User: The target is an AraC family transcriptional regulator from Bacillota.

Target sequence: MNMIESFNQTIDYLESQLTGDIDEKKVAQLSGYSYAMFSRIFSIFTGITLSEYLRYRRMTEAGLELRSSRIKVLDLALKYGYDSPDSFTAAFKSFHVFTPSEVRKGQPFVPFLN

Starting minibinder: MARASIRKIVARLPEDPDIVERAEEIERLAEEGEISAKDFYEMLEVLAEVEDSPEDKEIIRELMKVFKKLIEEEEQ

Predicted complex (target, then binder):
């Protein structure tokens, strides 16, 4: 298996864990590199950090979920690992310009790899 | 079902990273010896494919020549 195929499998795993915990040993098994080295290569290859990628993807999925369901903002915050609706709302607004409530009502949000 | 891939992530970045700084980081990684010349060459092929700037493509292709030569030396 070549490097690009291994990285794509690793990215598929990361995508499956947007609402969960990332198992660093699983990343190492899939990518063929330690988690630290994978993260470094990812940053050089993509131009963004692995943490930024995950944050962008999580906020995008949250925006999509607000538009496609009646999920309460509290439940969405918990789903994505935030301690409170207020902390989630602040992070969401910082990323999307609009609050979760505003996006639900039809204001735009900022998709990444939608 | 949409499937993420490294090629799609690289192609969709809104900002063009500093290619000289990126090249310097690649060279530092290569000096550490934990990533094979073949793997670096594969990375650079994807970057050259998705890069829109002719000047930046040329920088990437010059790096590719370095790693191709290293691969050939290892095969001797």
């Amino acid at each position: 298996m070549n490097m690009i195929e291994s990285f794509n499998q690793t990215i598929d795993y990361l995508e499956s864990q947007l609402t969960g915990d990332i198992d660093e040993k699983k990343v190492a098994q899939l990518s063929g590199y330690s988690y630290a080295m994978f993260s470094r290569i990812f940053s050089i290859f993509t131009g963004i950090t692995l943490s930024e990628y995950l944050r962008y993807r999580r906020m995008t999925e949250a925006g999509l979920e607000l538009r496609s369901s009646r999920i309460k903002v509290l439940d969405l915050a918990l789903k994505y690992g935030y301690d409170s609706p207020d902390s989630f709302t602040a992070a969401f607004k910082s990323f999307h310009v609009f609050t979760p409530s505003e996006v639900r009502k039809g204001q735009p949000f900022v998709p990444f790899l939608n | 079902m949409a499937r993420a891939s490294i090629r799609k992530i690289v192609a969709r970045l809104p900002e063009d990273p500093d290619i000289v700084e990126r090249a310097e980081e690649i060279e530092r990684l290569a000096e550490e010896g934990e990533i094979s010349a073949k793997d670096f060459y594969e990375m650079l092929e994807v970057l050259a494919e998705v890069e829109d700037s002719p000047e930046d493509k040329e920088i990437i292709r010059e790096l590719m020549k370095v790693f191709k030569k290293l691969i050939e030396e290892e095969e001797q």

Expert: None of these binders has been made or tested; structures and binding effects alike are predictions.

User: What does I6M+V10G+P17Q do to the binder?

Expert: I6 rests against target I4, I11, F42 and F45, V10 against F45 and T46, and P17 grazes G47. The variant is far less likely to bind, by the model, and has no reliable pose. Glycine may strip away packing and loosen helix 1, though no replacement is isolated.

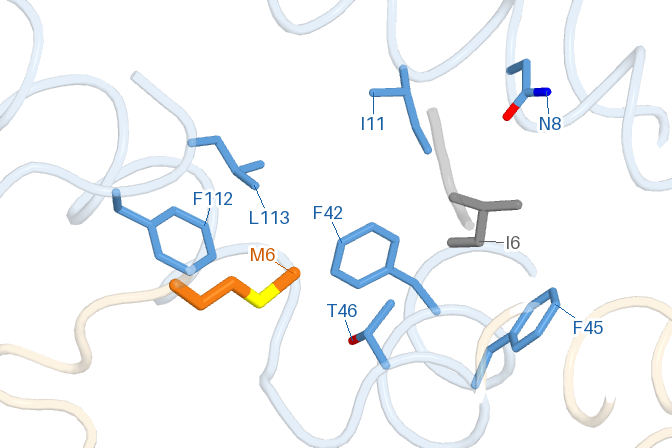
I6M overlaid on the earlier pose near target I11, F42 and F45, with the old side chain gray, the new orange and target residues blue. The close-ups each come from a single predicted structure, whose polar contacts are dashed; a bond that most other predictions lack is treated as absent in the text.

User: And S5V+M43W+V46L?

Expert: S5 brushes target N8 and I11, while M43 and V46 together cover target M3, I4, I41 and F45. Predicted affinity is much lower. No dependable pose emerges, perhaps because larger side chains crowd helix 3's contact face.

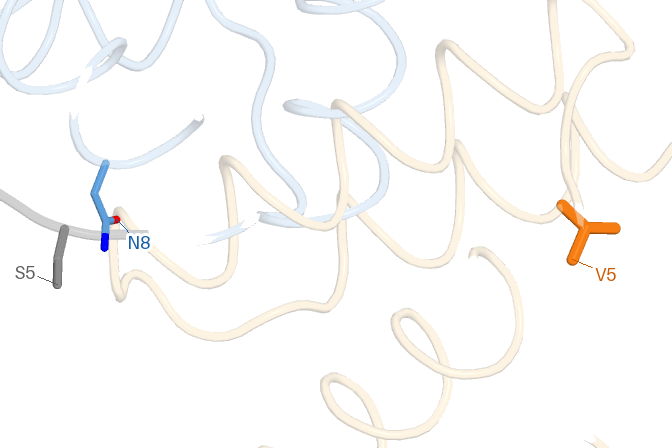
S5V overlaid on the earlier pose beside target N8.

User: What about L13A+E34V?

Expert: Both are loop residues, L13 lying against target T46 and I48, and E34 against M37. The pair is predicted to improve binding greatly and becomes the running best. V34 keeps the contact with target M37, plausibly suiting that nonpolar neighbor better than a charge. A13 only grazes target T46, but may make room for binder P14, which now meets target G47 and I48.

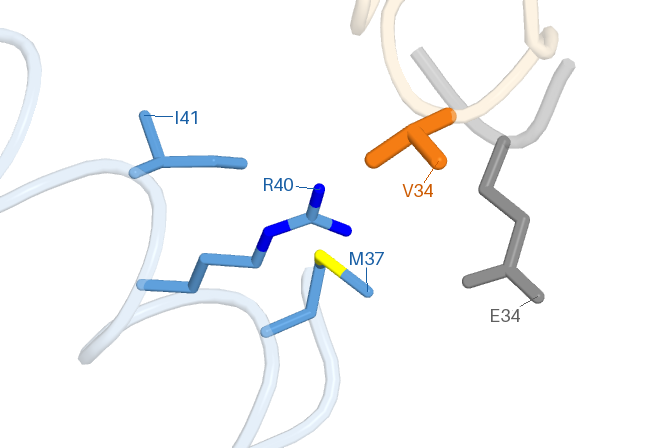
E34V with target M37, R40 and I41.

User: How does K8R+I26F+E42Q fare on top of that?

Expert: K8 brushes target L113, I26 sits on I44 and F45, and E42 touches target N2 and hydrogen-bonds to M3's backbone. Predicted affinity is far lower. R8 packs more closely and F26 keeps the same partners, but Q42 drops the hydrogen bond. That loss or the ring's bulk could be responsible.

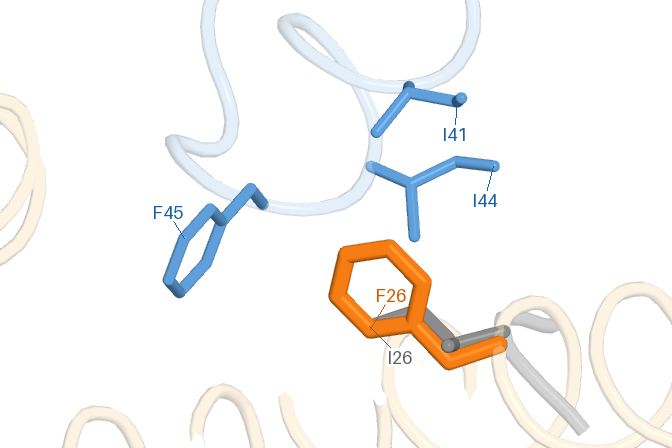
I26F with target I41, I44 and F45.

User: What happens with M1Y+M43F?

Expert: M1 touches target N114, and M43 lies against target M3, I41 and F45. By the model, this variant is much less likely to bind. Its pose is uncertain; a rigid ring may fit poorly at binder position 43.

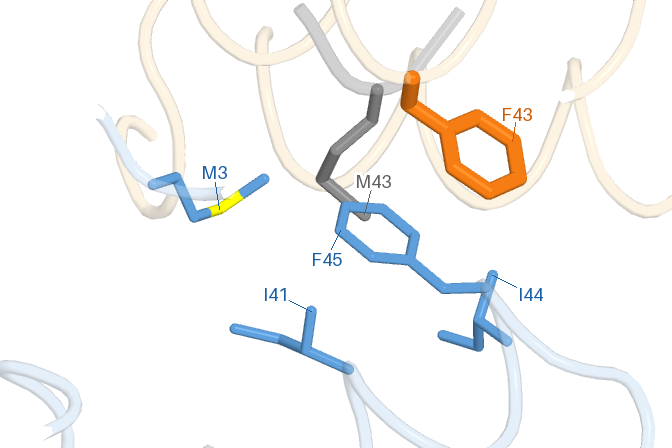
M43F with target M3, I41 and F45.

User: And K8R+M43I+D56K?

Expert: K8 skims target L113, M43 covers target M3, I41 and F45, and D56 has no steady partner. Predicted affinity is higher, making this the running best. R8 leans on target L113, I43 retains M3 and F45, and K56 makes no steady contact. Compact isoleucine may suit the site, but the credit cannot be divided.

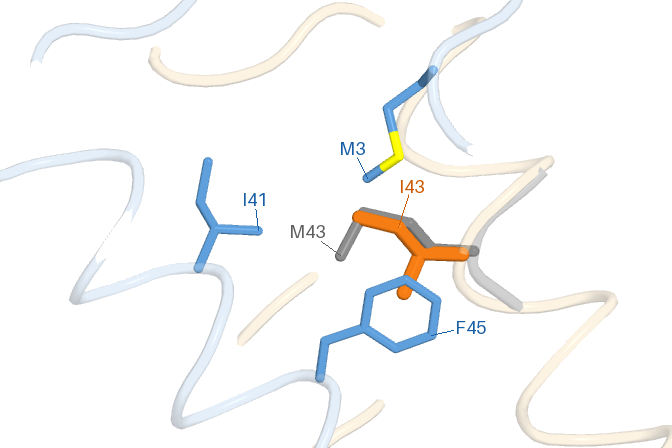
M43I with target M3, I41 and F45.

User: What comes of adding S5I+P17I+E25L?

Expert: S5 and P17 make only glancing contacts, whereas E25 forms a salt bridge with target R40 and touches I44. These replacements are predicted to impair binding. I5 settles on target N8, but L25 cannot pair with R40's charge, a likely cost.

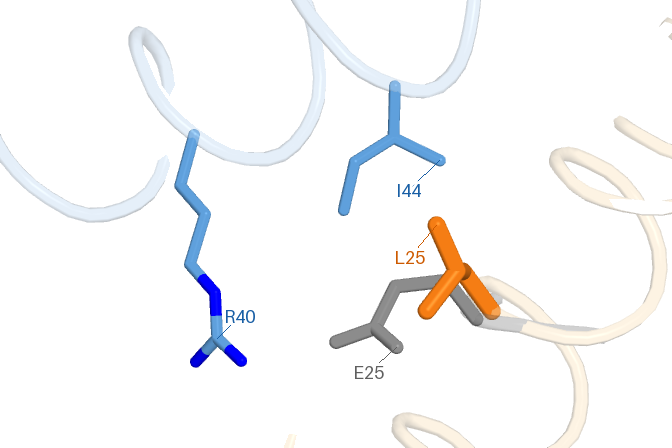
E25L with target R40 and I44.

User: How about A2Q+I43Y?

Expert: A2 has no steady contact; I43 rests on target M3 and F45. Predicted affinity is much lower. Y43 hydrogen-bonds to target F45's backbone, while binder I6 loses target I4, F42 and F45. The ring may lever helix 1 out of place.

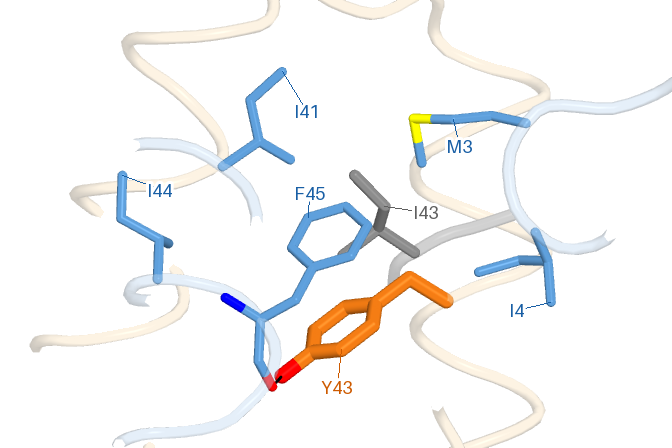
I43Y with target M3, I4 and F45.

User: And A4T+S5I+R12A?

Expert: A4 touches target E15, S5 grazes N8 and I11, and R12 leans on F112. The model rates this variant less likely to bind. I5 packs more fully, but T4 leaves target E15 and binder R3 loses its salt bridge to target D12, suggesting a shifted N-terminal loop.

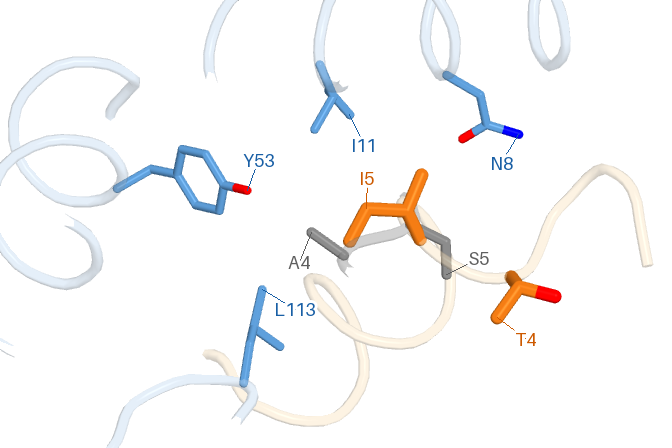
A4T+S5I near target N8 and I11, with the old binder overlaid on the new pose.

User: What does R22S+D39W do?

Expert: R22 hydrogen-bonds to the backbone of target I44 and F45; D39 touches target M3 and hydrogen-bonds to Y33. The pair is predicted to impair binding severely. No trustworthy pose remains, possibly because both polar anchors are gone.

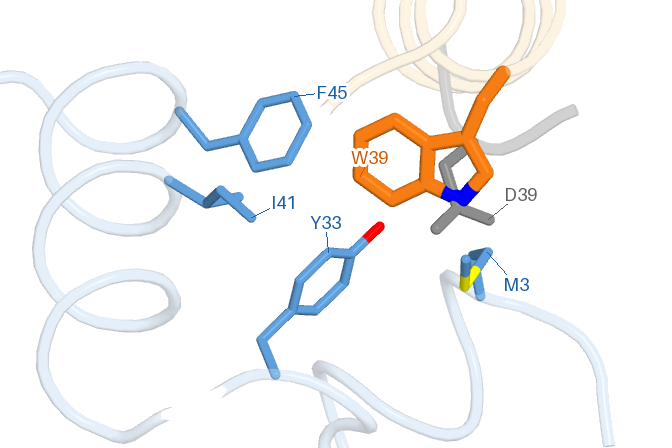
D39W with target M3, Y33 and I41.

User: And I6R+R12K+P17L?

Expert: I6 nestles among target I4, I11, F42, F45 and T46, R12 meets F112, and P17 skims G47. Binding is far less likely, by the model. The pose is unresolved, but burying arginine's charge in that nonpolar patch is probably costly.

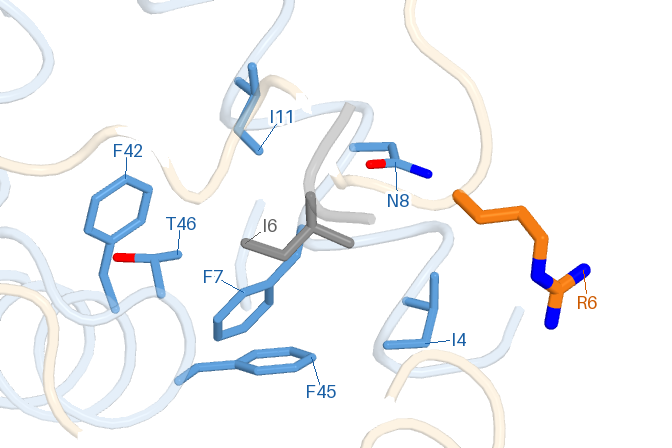
I6R overlaid on the earlier pose among target I4, I11, F42 and F45.

User: What is the effect of I35S+E42F?

Expert: I35 lies against target Y33 and I41, and E42 holds target M3's backbone. Predicted affinity is far lower. S35 hydrogen-bonds to target Y33, while binder D39 stops doing so, and F42 moves onto target I4. These contacts apparently fail to repay the lost packing and hydrogen bonds.

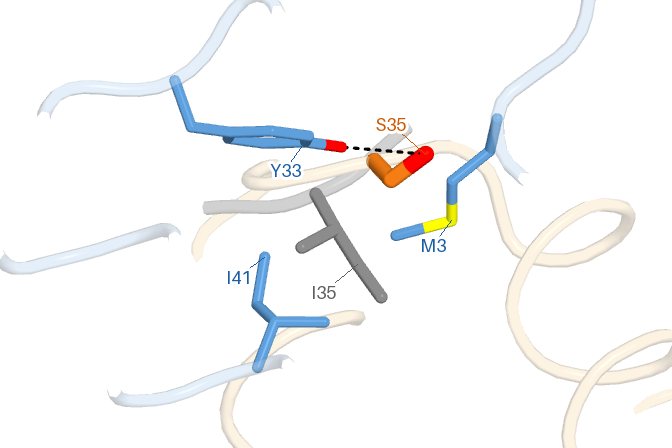
I35S with target M3, Y33 and I41.

User: How does I6F+E25Q do?

Expert: I6 occupies the nonpolar patch, and E25 pairs with target R40. This variant is predicted to impair binding. F6 gains target F7 and F38 but gives up I4, and Q25 loses the salt bridge, which may outweigh the added packing.

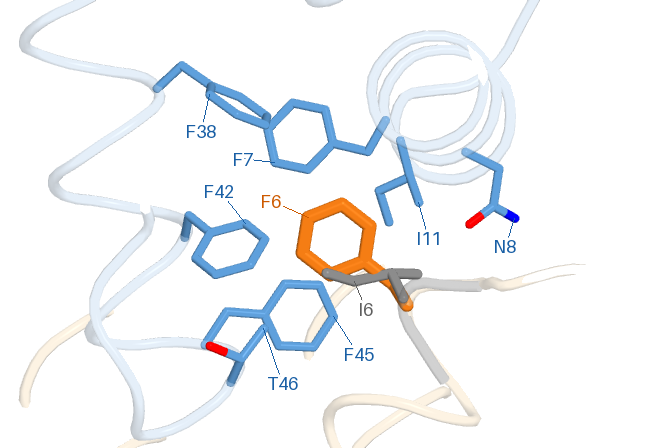
I6F with target F7, F38, F42 and F45.

User: And R3K+I9M+P17T?

Expert: R3 pairs with target D12, I9 contacts target I11, F42, T46 and Y53, and P17 brushes G47. Predicted affinity is lower. M9 adds target L113 and T17 settles on G47, but K3 has no steady contact, so the missing salt bridge is a plausible cause.

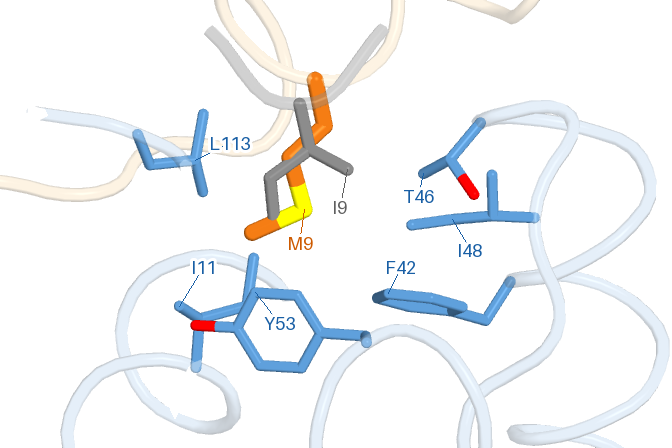
I9M with target I11, F42, Y53 and L113.

User: What about S5I+P14T+I35L?

Expert: S5 grazes target N8 and I11, P14 covers G47 and I48, and I35 meets target Y33 and I41. The model finds binding much less likely. Without a reliable pose, contacts cannot explain why.

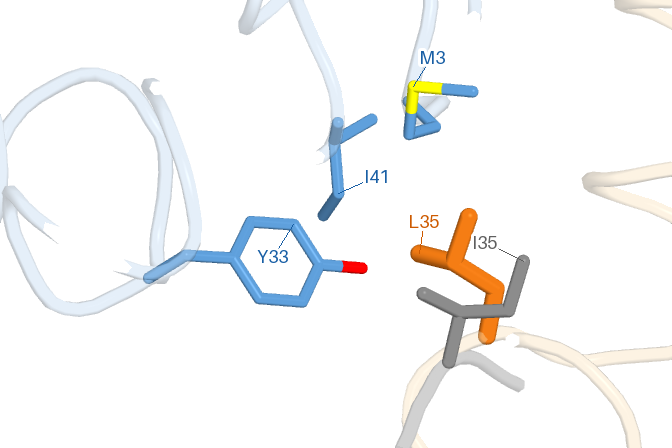
I35L with target M3, Y33 and I41.

User: And I6L+I9V+D39A?

Expert: I6 and I9 share target I11, F42 and T46, while D39 hydrogen-bonds to target Y33. The combination is predicted to impair binding. Neither L6 nor V9 reaches target F42, and A39 loses the hydrogen bond. Shape may matter even among similar nonpolar residues.

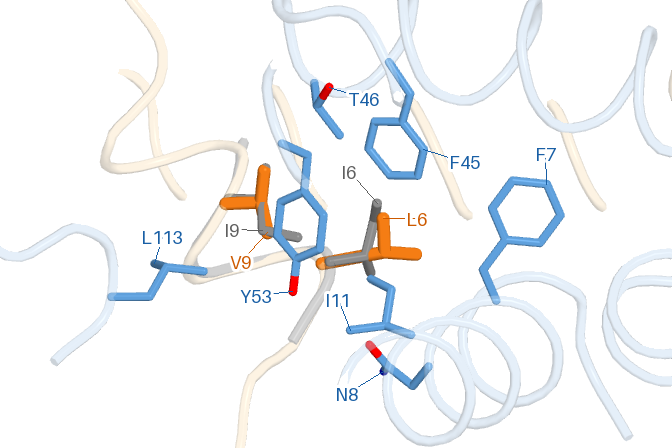
I6L+I9V with target F7, I11, F45 and Y53.

User: What happens with R22L+E42Y?

Expert: Both old residues hydrogen-bond to the target backbone, R22 at I44 and F45, and E42 at M3. Predicted affinity is much lower. No convincing pose appears, perhaps because those bonds help position helices 2 and 3.

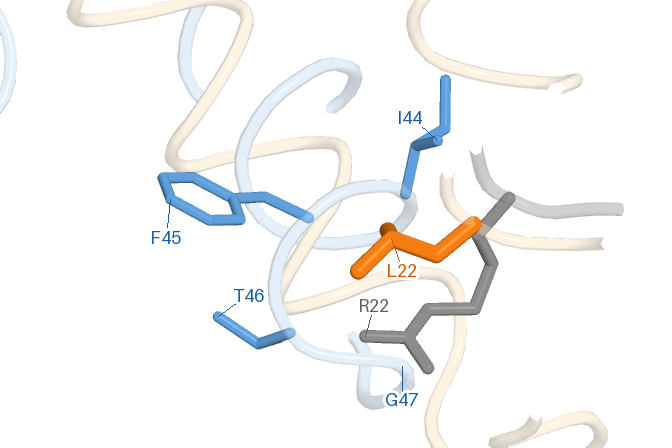
R22L overlaid on the earlier pose near target I44, F45 and G47.

User: Which design is best overall?

Expert: The one carrying K8R+L13A+E34V+M43I+D56K. Its modelled interface is confident, and its predicted affinity is far higher than the starting design's.

Final sequence: MARASIRRIVARAPEDPDIVERAEEIERLAEEGVISAKDFYEILEVLAEVEDSPEKKEIIRELMKVFKKLIEEEEQ

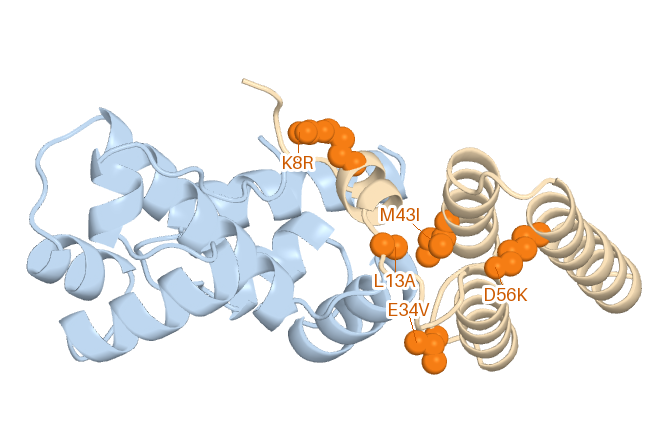
The final complex, with the target pale blue, the binder pale orange and side chains differing from the start as orange spheres.

User: What does this target want from a binder?

Expert: The predictions favor aliphatic side chains over the target's nonpolar surface around F42, I44 and F45: binder I6, I9 and V10 in helix 1, I26 in helix 2, and I43, V46 and L47 in helix 3. In the binder's loops, they favor a small A13 beside P14, with nonpolar V34 and I35 facing target M37, Y33 and I41.

Around that core, they favor salt bridges from binder R3 and E25 to target D12 and R40, and hydrogen bonds from binder R22 and E42 to the target backbone and from binder D39 to target Y33.

They argue against aromatic rings at binder position 43, a charge at position 6, and trading polar anchors for extra packing. Because every variant combines replacements, these single-position preferences remain inferences.